# Shaping a minibinder for a Collimonas DinB family protein

Our target is a DinB family protein from Collimonas: MMQSYFESLASYHVWATAKILKHVDAISEEEYRRDCGLYFASIHGTLNHMLVGERNWYARIAGENSSIAPLDAELESRRDVLGQALSAASKRWGDWLSTHPQQKYDGDLRYTRASGEHAVAPFVAVLGHIFNHATHHRGQITAALTAMGHQCPELDFIYWAIATQQTEKNQ

We start from this 74-residue minibinder: GRARRERLYREFLRIARRAMRELEESGSADNARARLAAQSDSFLDRLFDRYAAGRLSEAEVARFVARFVLYPDV

Backbone model:
């Protein structure tokens, strides 16, 4: 069932966001802001881009009339504030899904790009993209962490699934 | 200085234009040069700053500019 699967992806997304932020909090400010060759330069830039993408897509899905930020915007300059914003944003998808149980997944989403250009995409692909996009950028961050010599979290989806299964068994 | 920064900017533009010609010649993006020229985006300014600071190679600039053009904003 599409909704229950996306609820699982949303729950994984919260879990993975919390794990990457914990590891990012442990590195020095210099390392956090260092241009380490990523597309968005630093871990800081990559996290800001993740927040931009997540907020832009939520506004489009939820029908909110909010401005669409450029993909490289620095939404939050402080590491701790950015982390709190990412954590809060990550939790909105489960809430949205649980309050829209009659959502049709076989339709299209019409939206506006950051450029102002009108666009359309299949709704199910947009939802898949939101979670896949975040996983992609978390992968960039874990690569940067290991290249700097730090531990990075294990973020394979299966580890979340095993942990969730054990919690359900113990209820 | 200003003269060095202006020379680096000309080099940056040369790298970017070459990358766009390669996209057009390979058939990957038929209007890549026009799309790049139409961009008004802080990303390219920040990419130049990274290049001018010695943080990116010419190959990395070419790769990132090509990606920016191939995958429009969402």
């Amino acid at each position: 069932m599409m909704q229950s699967y996306f609820e699982s992806l949303a729950s994984y997304h919260v879990w993975a966001t919390a794990k990457i932020l914990k590891h990012v909090d442990a590195i020095s400010e210099e390392e956090y802001r260092r241009d380490c060759g990523l597309y968005f330069a630093s871990i800081h830039g990559t996290l800001n881009h993740m927040l931009v993408g997540e907020r832009n897509w939520y506004a489009r899905i939820a029908g909110e009339n909010s401005s669409i930020a450029p993909l490289d915007a620095e939404l939050e300059s402080r590491r701790d504030v950015l982390g709190q914003a990412l954590s809060a944003a990550s939790k909105r998808w489960g809430d949205w899904l649980s309050t829209h149980p009659q959502q049709k997944y076989d339709g299209d989403l019409r939206y506006t790009r950051a450029s102002g250009e009108h666009a359309v995409a299949p709704f199910v692909a947009v939802l898949g993209h939101i979670f896949n996009h975040a996983t992609h950028h978390r992968g960039q961050i874990t690569a940067a962490l290991t290249a700097m010599g730090h531990q990075c979290p294990e973020l394979d989806f299966i580890y979340w699934a095993i942990a969730t299964q054990q919690t359900e068994k113990n209820q | 200085g200003r003269a060095r920064r202006e020379r680096l900017y000309r080099e940056f533009l040369r790298i970017a234009r070459r990358a766009m010609r390669e996209l057009e010649e390979s058939g990957s993006a038929d209007n890549a040069r026009a799309r790049l020229a139409a961009q008004s985006d802080s990303f390219l300014d920040r990419l130049f700053d990274r290049y001018a600071a010695g943080r990116l190679s010419e190959a990395e600039v070419a790769r990132f500019v090509a990606r920016f053009v191939l995958y429009p904003d969402v």

Every structure and outcome here is a prediction, untested by experiment.

## Helix 4 and the target's Asp35 to Tyr39 loop

Our first mutant changes the binder's Phe64 to His. What this does to predicted binding is reduce it sharply. Phe64, in helix 4, rests against the target's Leu38 and Tyr39, and with histidine the binder finds no reliable placement. A polar ring is probably a poor partner for those largely nonpolar side chains. The starting design remains our template, the best design so far, on which each mutant is built.

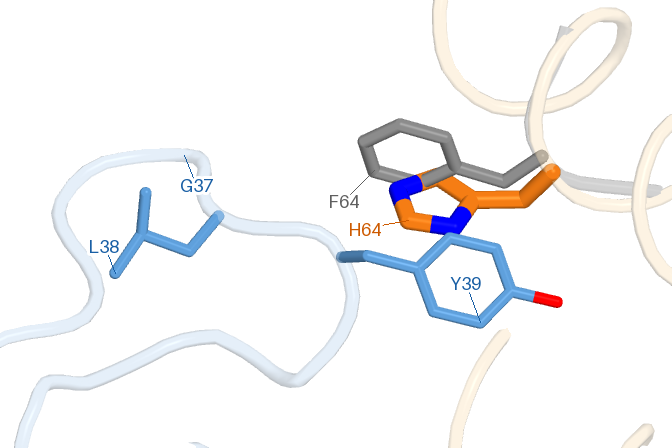
Phe64 to His, overlaid on the template's pose, with the old side chain gray, the new one orange, and target Gly37, Leu38 and Tyr39 blue. These views use one predicted model apiece and draw its polar contacts as dashes; only those that persist from model to model count as bonds in the text.

Carrying Arg55 to Asn and Phe68 to Ala, the binder forms a stronger predicted interaction than the template does. Locally, little changes: loop residue 55 still touches the target's Asp35, and residue 68, in helix 4, still only grazes its Tyr39. Farther off, binder Ser40 takes over hydrogen bonding to target Asp72 from Ser42 and Phe43, and the backbone of binder Val74 bonds to target Tyr111. We cannot credit either replacement alone, and both go into the new template.

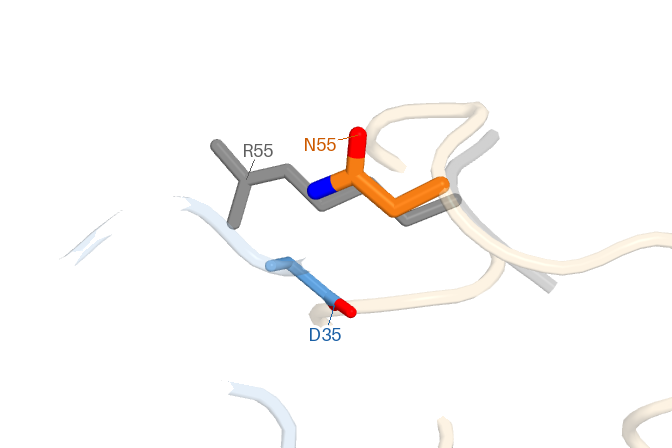
Arg55 to Asn, beside target Asp35.

With Phe64 to Tyr, the binder is expected to attach far less firmly. We add only a hydroxyl to the ring lying against target Leu38 and Tyr39, yet no convincing complex emerges. That polar group may be hard to accommodate here.

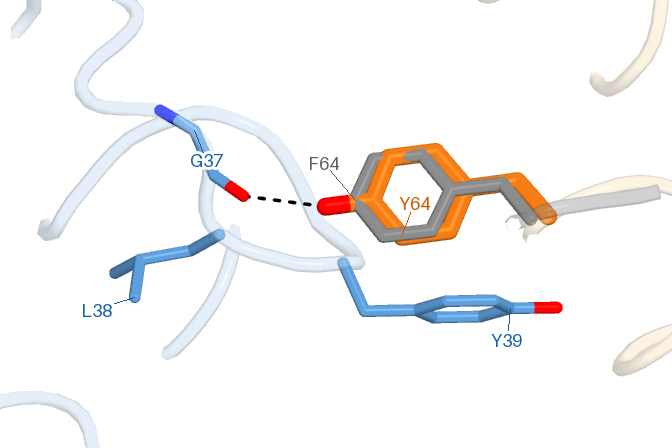
Phe64 to Tyr, with target Gly37, Leu38 and Tyr39.

## The tail and helices 2 and 4

We check Val74 to His in silico, and it looks like a wash. Valine, at the tip of the binder's tail, leans on target Trp57 and bonds through its backbone to Tyr111. Histidine gives up the Trp57 contact, bonds to Tyr111 with its side chain, and makes backbone bonds to target Arg60 and Ala114. The gains and losses apparently cancel, so valine stays.

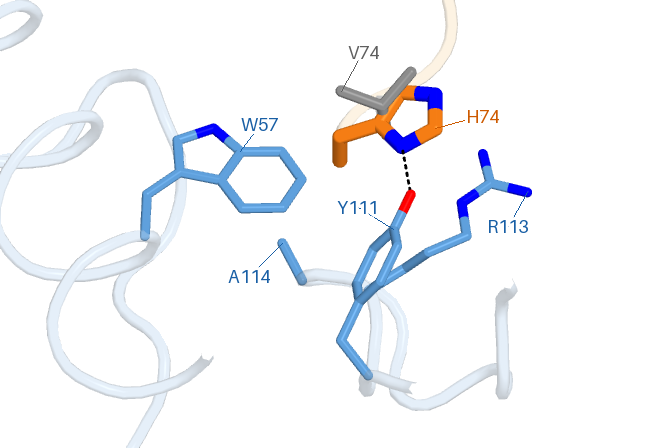
Val74 to His, among target Trp57, Tyr111, Arg113 and Ala114.

Now we combine Ala38 to Arg with Phe64 to Tyr. The effect on computed binding is to reduce it. In helix 2, Arg38 makes a salt bridge to target Glu117, where alanine had no lasting partner. Tyr64 keeps the target's Tyr39 and bonds to its Gly37 backbone, but loses Leu38. The setback is milder than with tyrosine alone, which suggests that the arginine partly compensates. Neither replacement is kept.

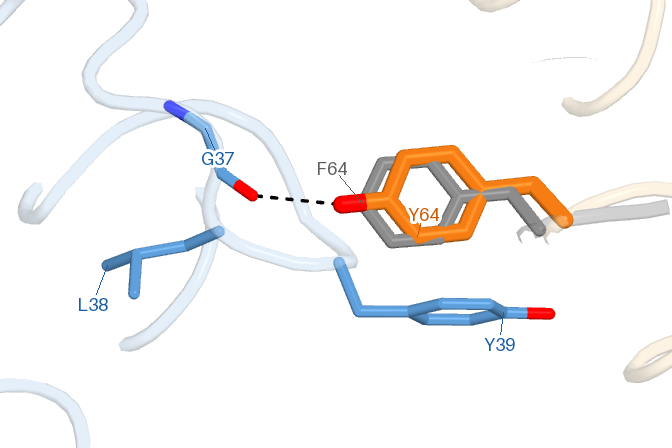
Phe64 to Tyr in the double mutant, near target Gly37, Leu38 and Tyr39.

With Arg67 to Ser and Asp73 to Met, the modelled interaction is far weaker than the template's. Arg67, in helix 4, normally lies against target Tyr39, and Asp73, in the tail, against target Leu71. The mutant has no dependable docked arrangement, so we cannot tell which replacement does the damage.

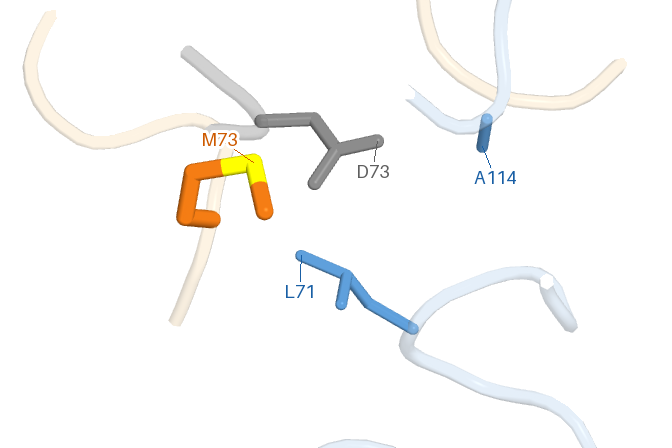
Asp73 to Met, overlaid on the template's pose near target Leu71 and Ala114.

## Around the target's Leu71 and Asp72

Carrying Ser40 to Ile and Ser42 to Tyr, the binder is predicted to hold on much less firmly. Ser40, in a loop, hydrogen bonds to target Asp72, while Ser42, in helix 3, only brushes it. With both replaced, the binding position becomes uncertain. Losing the Ser40 hydroxyl could be responsible, as could crowding from either larger side chain.

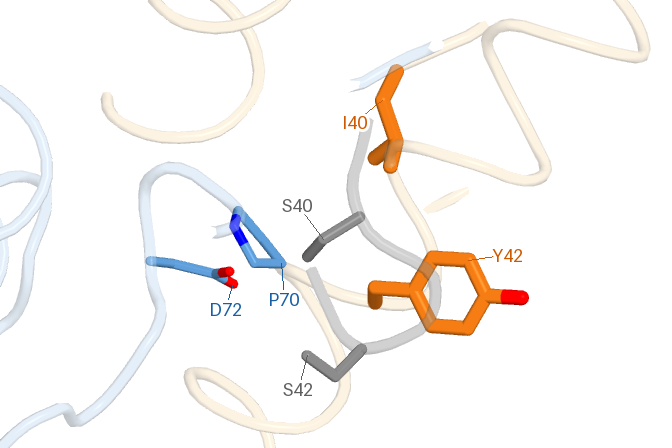
Ser40 to Ile and Ser42 to Tyr, overlaid on the template's pose by target Pro70 and Asp72.

Next comes Arg46 to Ser, which in silico looks like a major downgrade. From helix 3, Arg46 holds target Asp72 by a salt bridge and a hydrogen bond to its backbone. Serine is short and uncharged, and the mutant settles into no clear position. We can infer that this charge pair is an anchor.

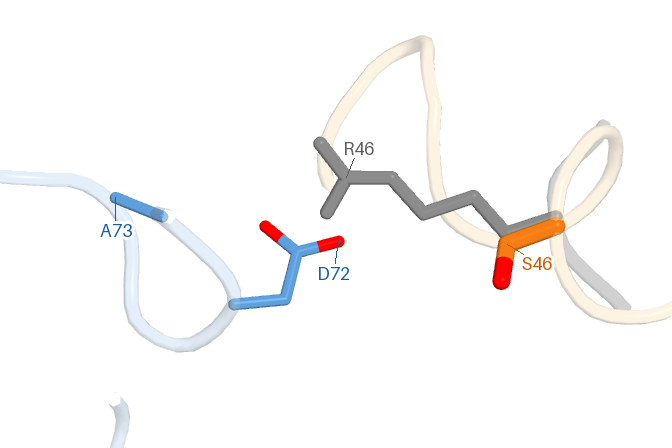
Arg46 to Ser, overlaid on the template's pose by target Asp72 and Ala73.

What does Val74 to Ser do to predicted binding? It improves it. Where valine leans on target Trp57, serine bonds to that residue through its backbone, touches target Leu71, and hydrogen bonds to target His49 and His133. A small hydroxyl group seems well suited to these histidines. The binder's Ala37 and Ala38 also gain contacts, with target Ser115 and Leu71 respectively. Ser74 joins the template.

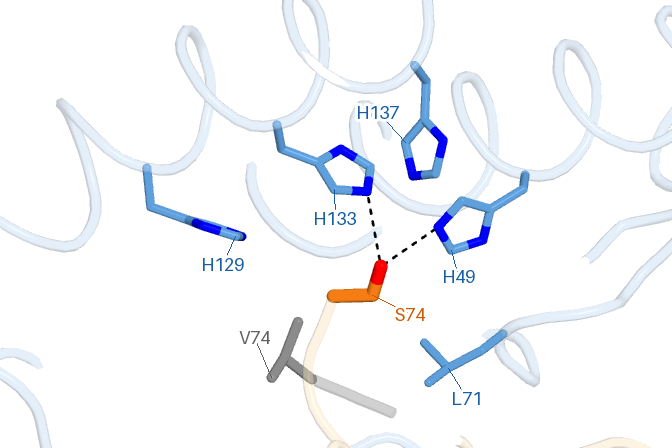
Val74 to Ser, with the earlier binder overlaid on the new pose, among target His49, Leu71, His129 and His133.

The next mutant pairs Ser40 to Gly with Phe64 to Asn. Its computed interaction is much weaker than the template's, and it cannot be placed with confidence. Glycine removes the hydroxyl that bonds to target Asp72, while asparagine offers a polar amide to target Leu38 and Tyr39. Either could explain the result.

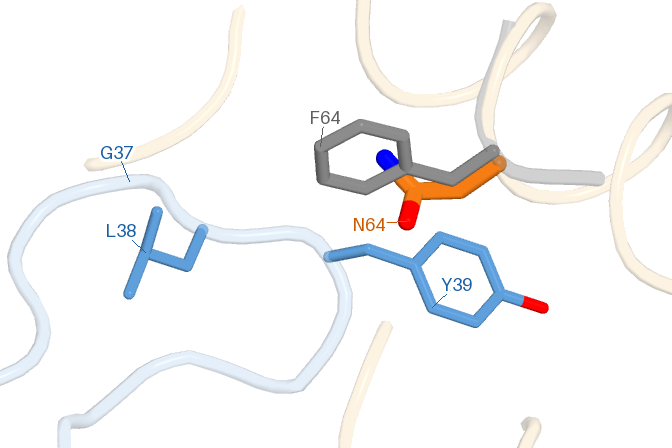
Phe64 to Asn, overlaid on the template's pose by target Gly37, Leu38 and Tyr39.

## The target's Tyr39 and Asp72 patches and the binder's tail

Carrying Phe64 to Ser, the binder is expected to attach far more loosely. Serine loses target Leu38 and scarcely reaches Tyr39, and binder Ala38 comes away from target Leu71, Ala114 and Ser115. Nonpolar bulk at position 64 may help seat the whole binder.

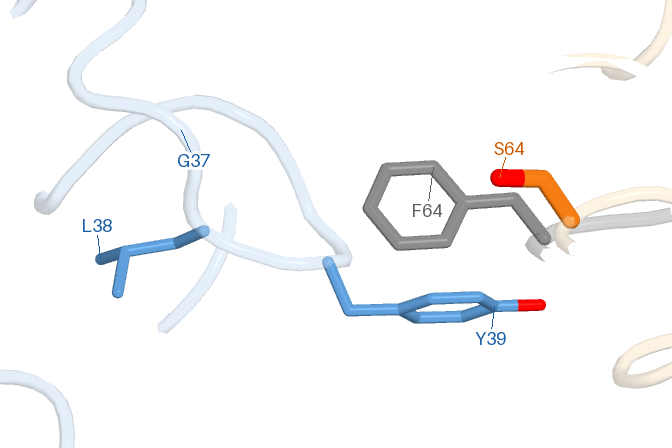
Phe64 to Ser, facing target Gly37, Leu38 and Tyr39.

We model Arg67 to Phe, and it looks like a downgrade. Both side chains rest on target Tyr39, and the binder's tail even gains contacts with target Arg113 and His129. The contacts do not explain this loss.

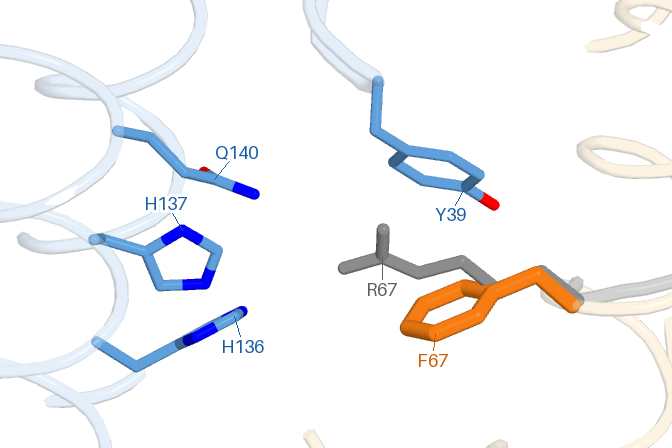
Arg67 to Phe, with target Tyr39, His136, His137 and Gln140.

Now take Asn55 to Arg together with Ser74 to Val. What this pair does to predicted binding is cut it severely. Arg55 gains a salt bridge to target Asp35, but Val74 loses serine's bonds to target His49, His133 and Trp57, bonding instead to Tyr111 through its backbone. Having compared valine with serine already, we can suspect it of part of the loss. Notice that a new salt bridge does not guarantee a better design.

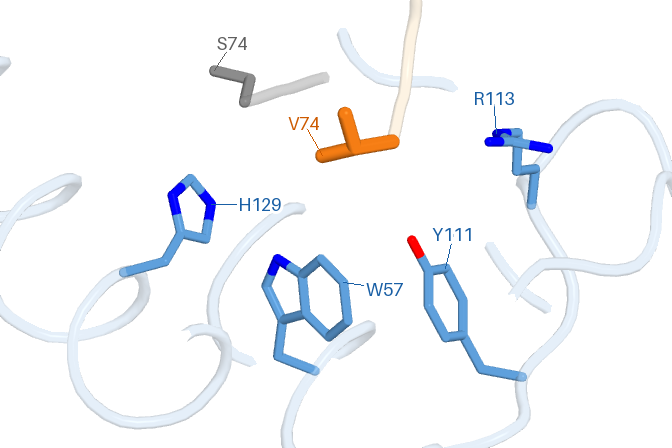
Ser74 to Val, with the template overlaid on the new pose, near target Trp57, Tyr111, Arg113 and His129.

With Ser40 to Thr, the binder forms a far weaker modelled interaction. Serine sits against target Pro70 and bonds to Asp72 through both backbone and side chain. Threonine keeps a hydroxyl, yet no trustworthy complex appears. Perhaps this loop has no room for a branched side chain, so preserving the chemical group is not enough.

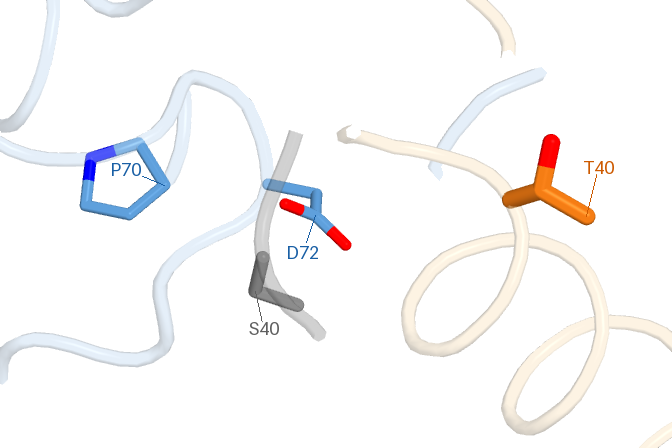
Ser40 to Thr, overlaid on the template's pose by target Pro70 and Asp72.

Carrying Phe43 to Val, the binder is predicted to grip much less firmly. In the template, this helix 3 ring spans target Tyr39 and Asp72. Valine only skims Asp72, and the binder's helix 2 loses contacts with target Leu71 and Ser115. Valine is probably too short to bridge the two target loops.

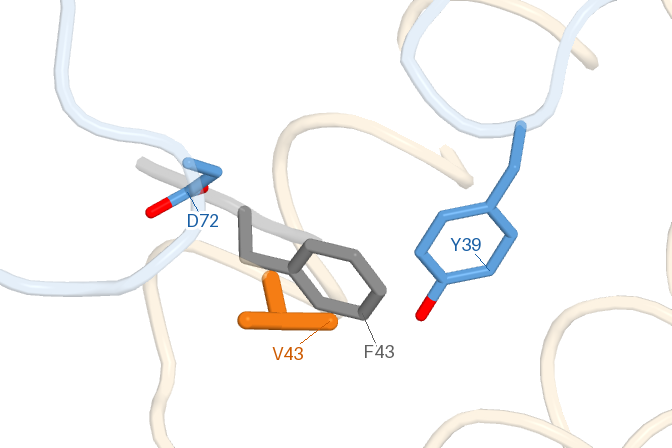
Phe43 to Val, with target Tyr39 and Asp72.

Checked in silico, Ser74 to Tyr is a step down. Tyrosine lies against target Trp57 and His129 and makes a backbone bond to Arg60, but the bonds to His49 and His133 disappear. Aromatic contact apparently does not repay what serine provides, so serine stays.

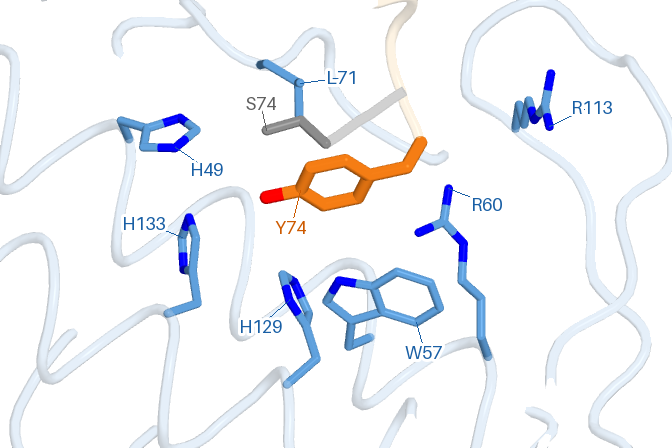
Ser74 to Tyr, with the template overlaid on the new pose, among target His49, Trp57, Arg60, His129 and His133.

Then we have Phe64 to Ile with Arg67 to Phe. What they do to computed binding is essentially nothing. Both touch target Tyr39, though position 64 loses Leu38. Elsewhere, binder Asn55 gains a hydrogen bond to target Asp35, and binder Phe43 leaves Tyr39. Since Phe67 alone fares worse, isoleucine seems to compensate, hinting that position 64 can be hydrophobic without being aromatic. The template is unchanged.

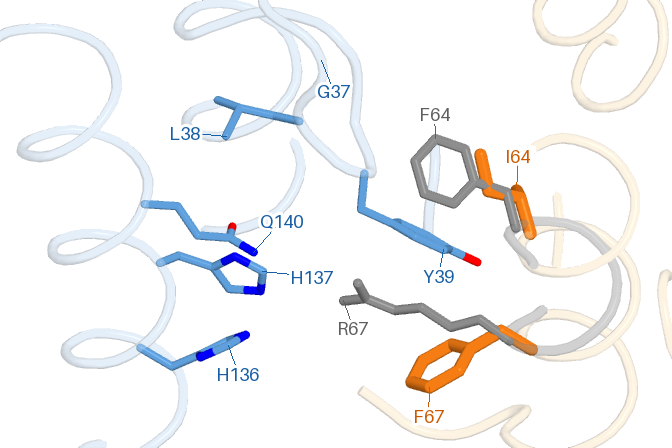
Phe64 to Ile and Arg67 to Phe, with target Leu38, Tyr39, His136, His137 and Gln140.

Carrying Pro72 to Gln in its tail, the binder forms a far stronger predicted interaction than the template. Proline only grazes target Leu71 and Arg113, whereas glutamine settles against Arg113. Binder Asn31 gains a hydrogen bond, and binder Arg35 a salt bridge, to target Glu117. There are apparent costs: Arg35 approaches the like charge of Arg113, and binder Ala37 and Ala38 lose target Ser115 and Leu71 respectively. Removing proline's rigid ring may free the tail and allow a better overall fit. We keep Gln72.

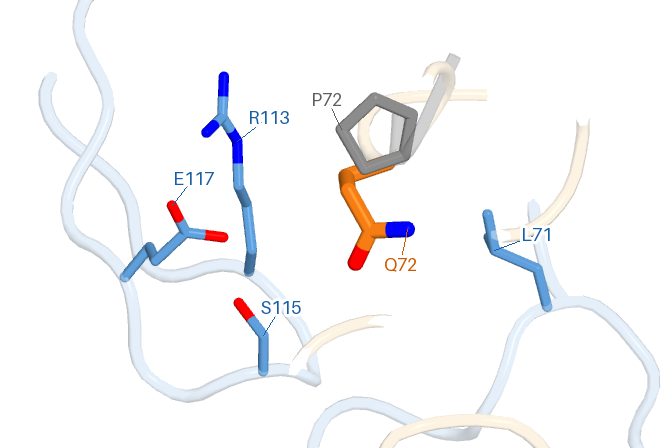
Pro72 to Gln, among target Leu71, Arg113, Ser115 and Glu117.

## The whole interface

That mutant is our best design, predicted to bind far better than the start. It carries Arg55 to Asn, Phe68 to Ala, Pro72 to Gln and Val74 to Ser.

Here is its sequence: GRARRERLYREFLRIARRAMRELEESGSADNARARLAAQSDSFLDRLFDRYAAGNLSEAEVARFVARAVLYQDS

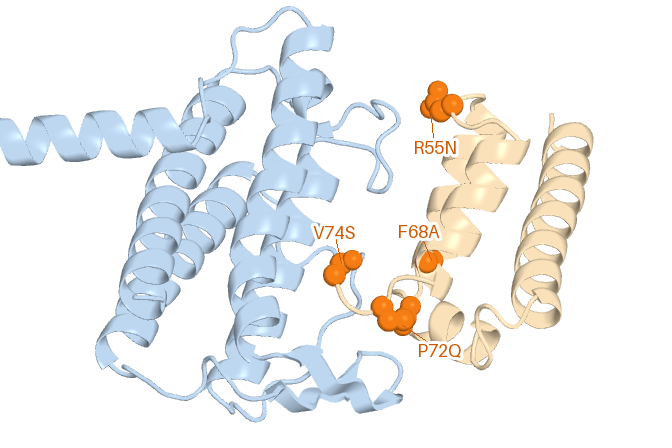
The final complex, with the target pale blue, the binder pale orange, and side chains that differ from the start as orange spheres.

So what does this target want? At its Leu38 and Tyr39, the predictions favor a sizeable hydrophobic residue at binder position 64, with Phe64 and Arg67 as the retained pairing. Beside them, binder Asn55 touches target Asp35 and binder Arg50 forms a salt bridge to it, although Arg50 is never varied. At target Asp72, they favor the binder's small hydroxyl-bearing Ser40, large Phe43 and long, positive Arg46.

In the binder's tail, they favor glutamine over proline at 72 and a small polar serine at 74. In the final model, Ser74 touches target Leu71 and bonds through its backbone to Trp57 and His129, so its earlier bonds to His49 and His133 may be dispensable. Binder Asp73 engages target Tyr111 and Arg113, while binder Asn31 and Arg35 meet target Glu117.

The predictions steer us away from polar residues at binder position 64, branching at 40, shortened side chains at 43 or 46, phenylalanine at 67 on its own, and valine or tyrosine in place of Ser74.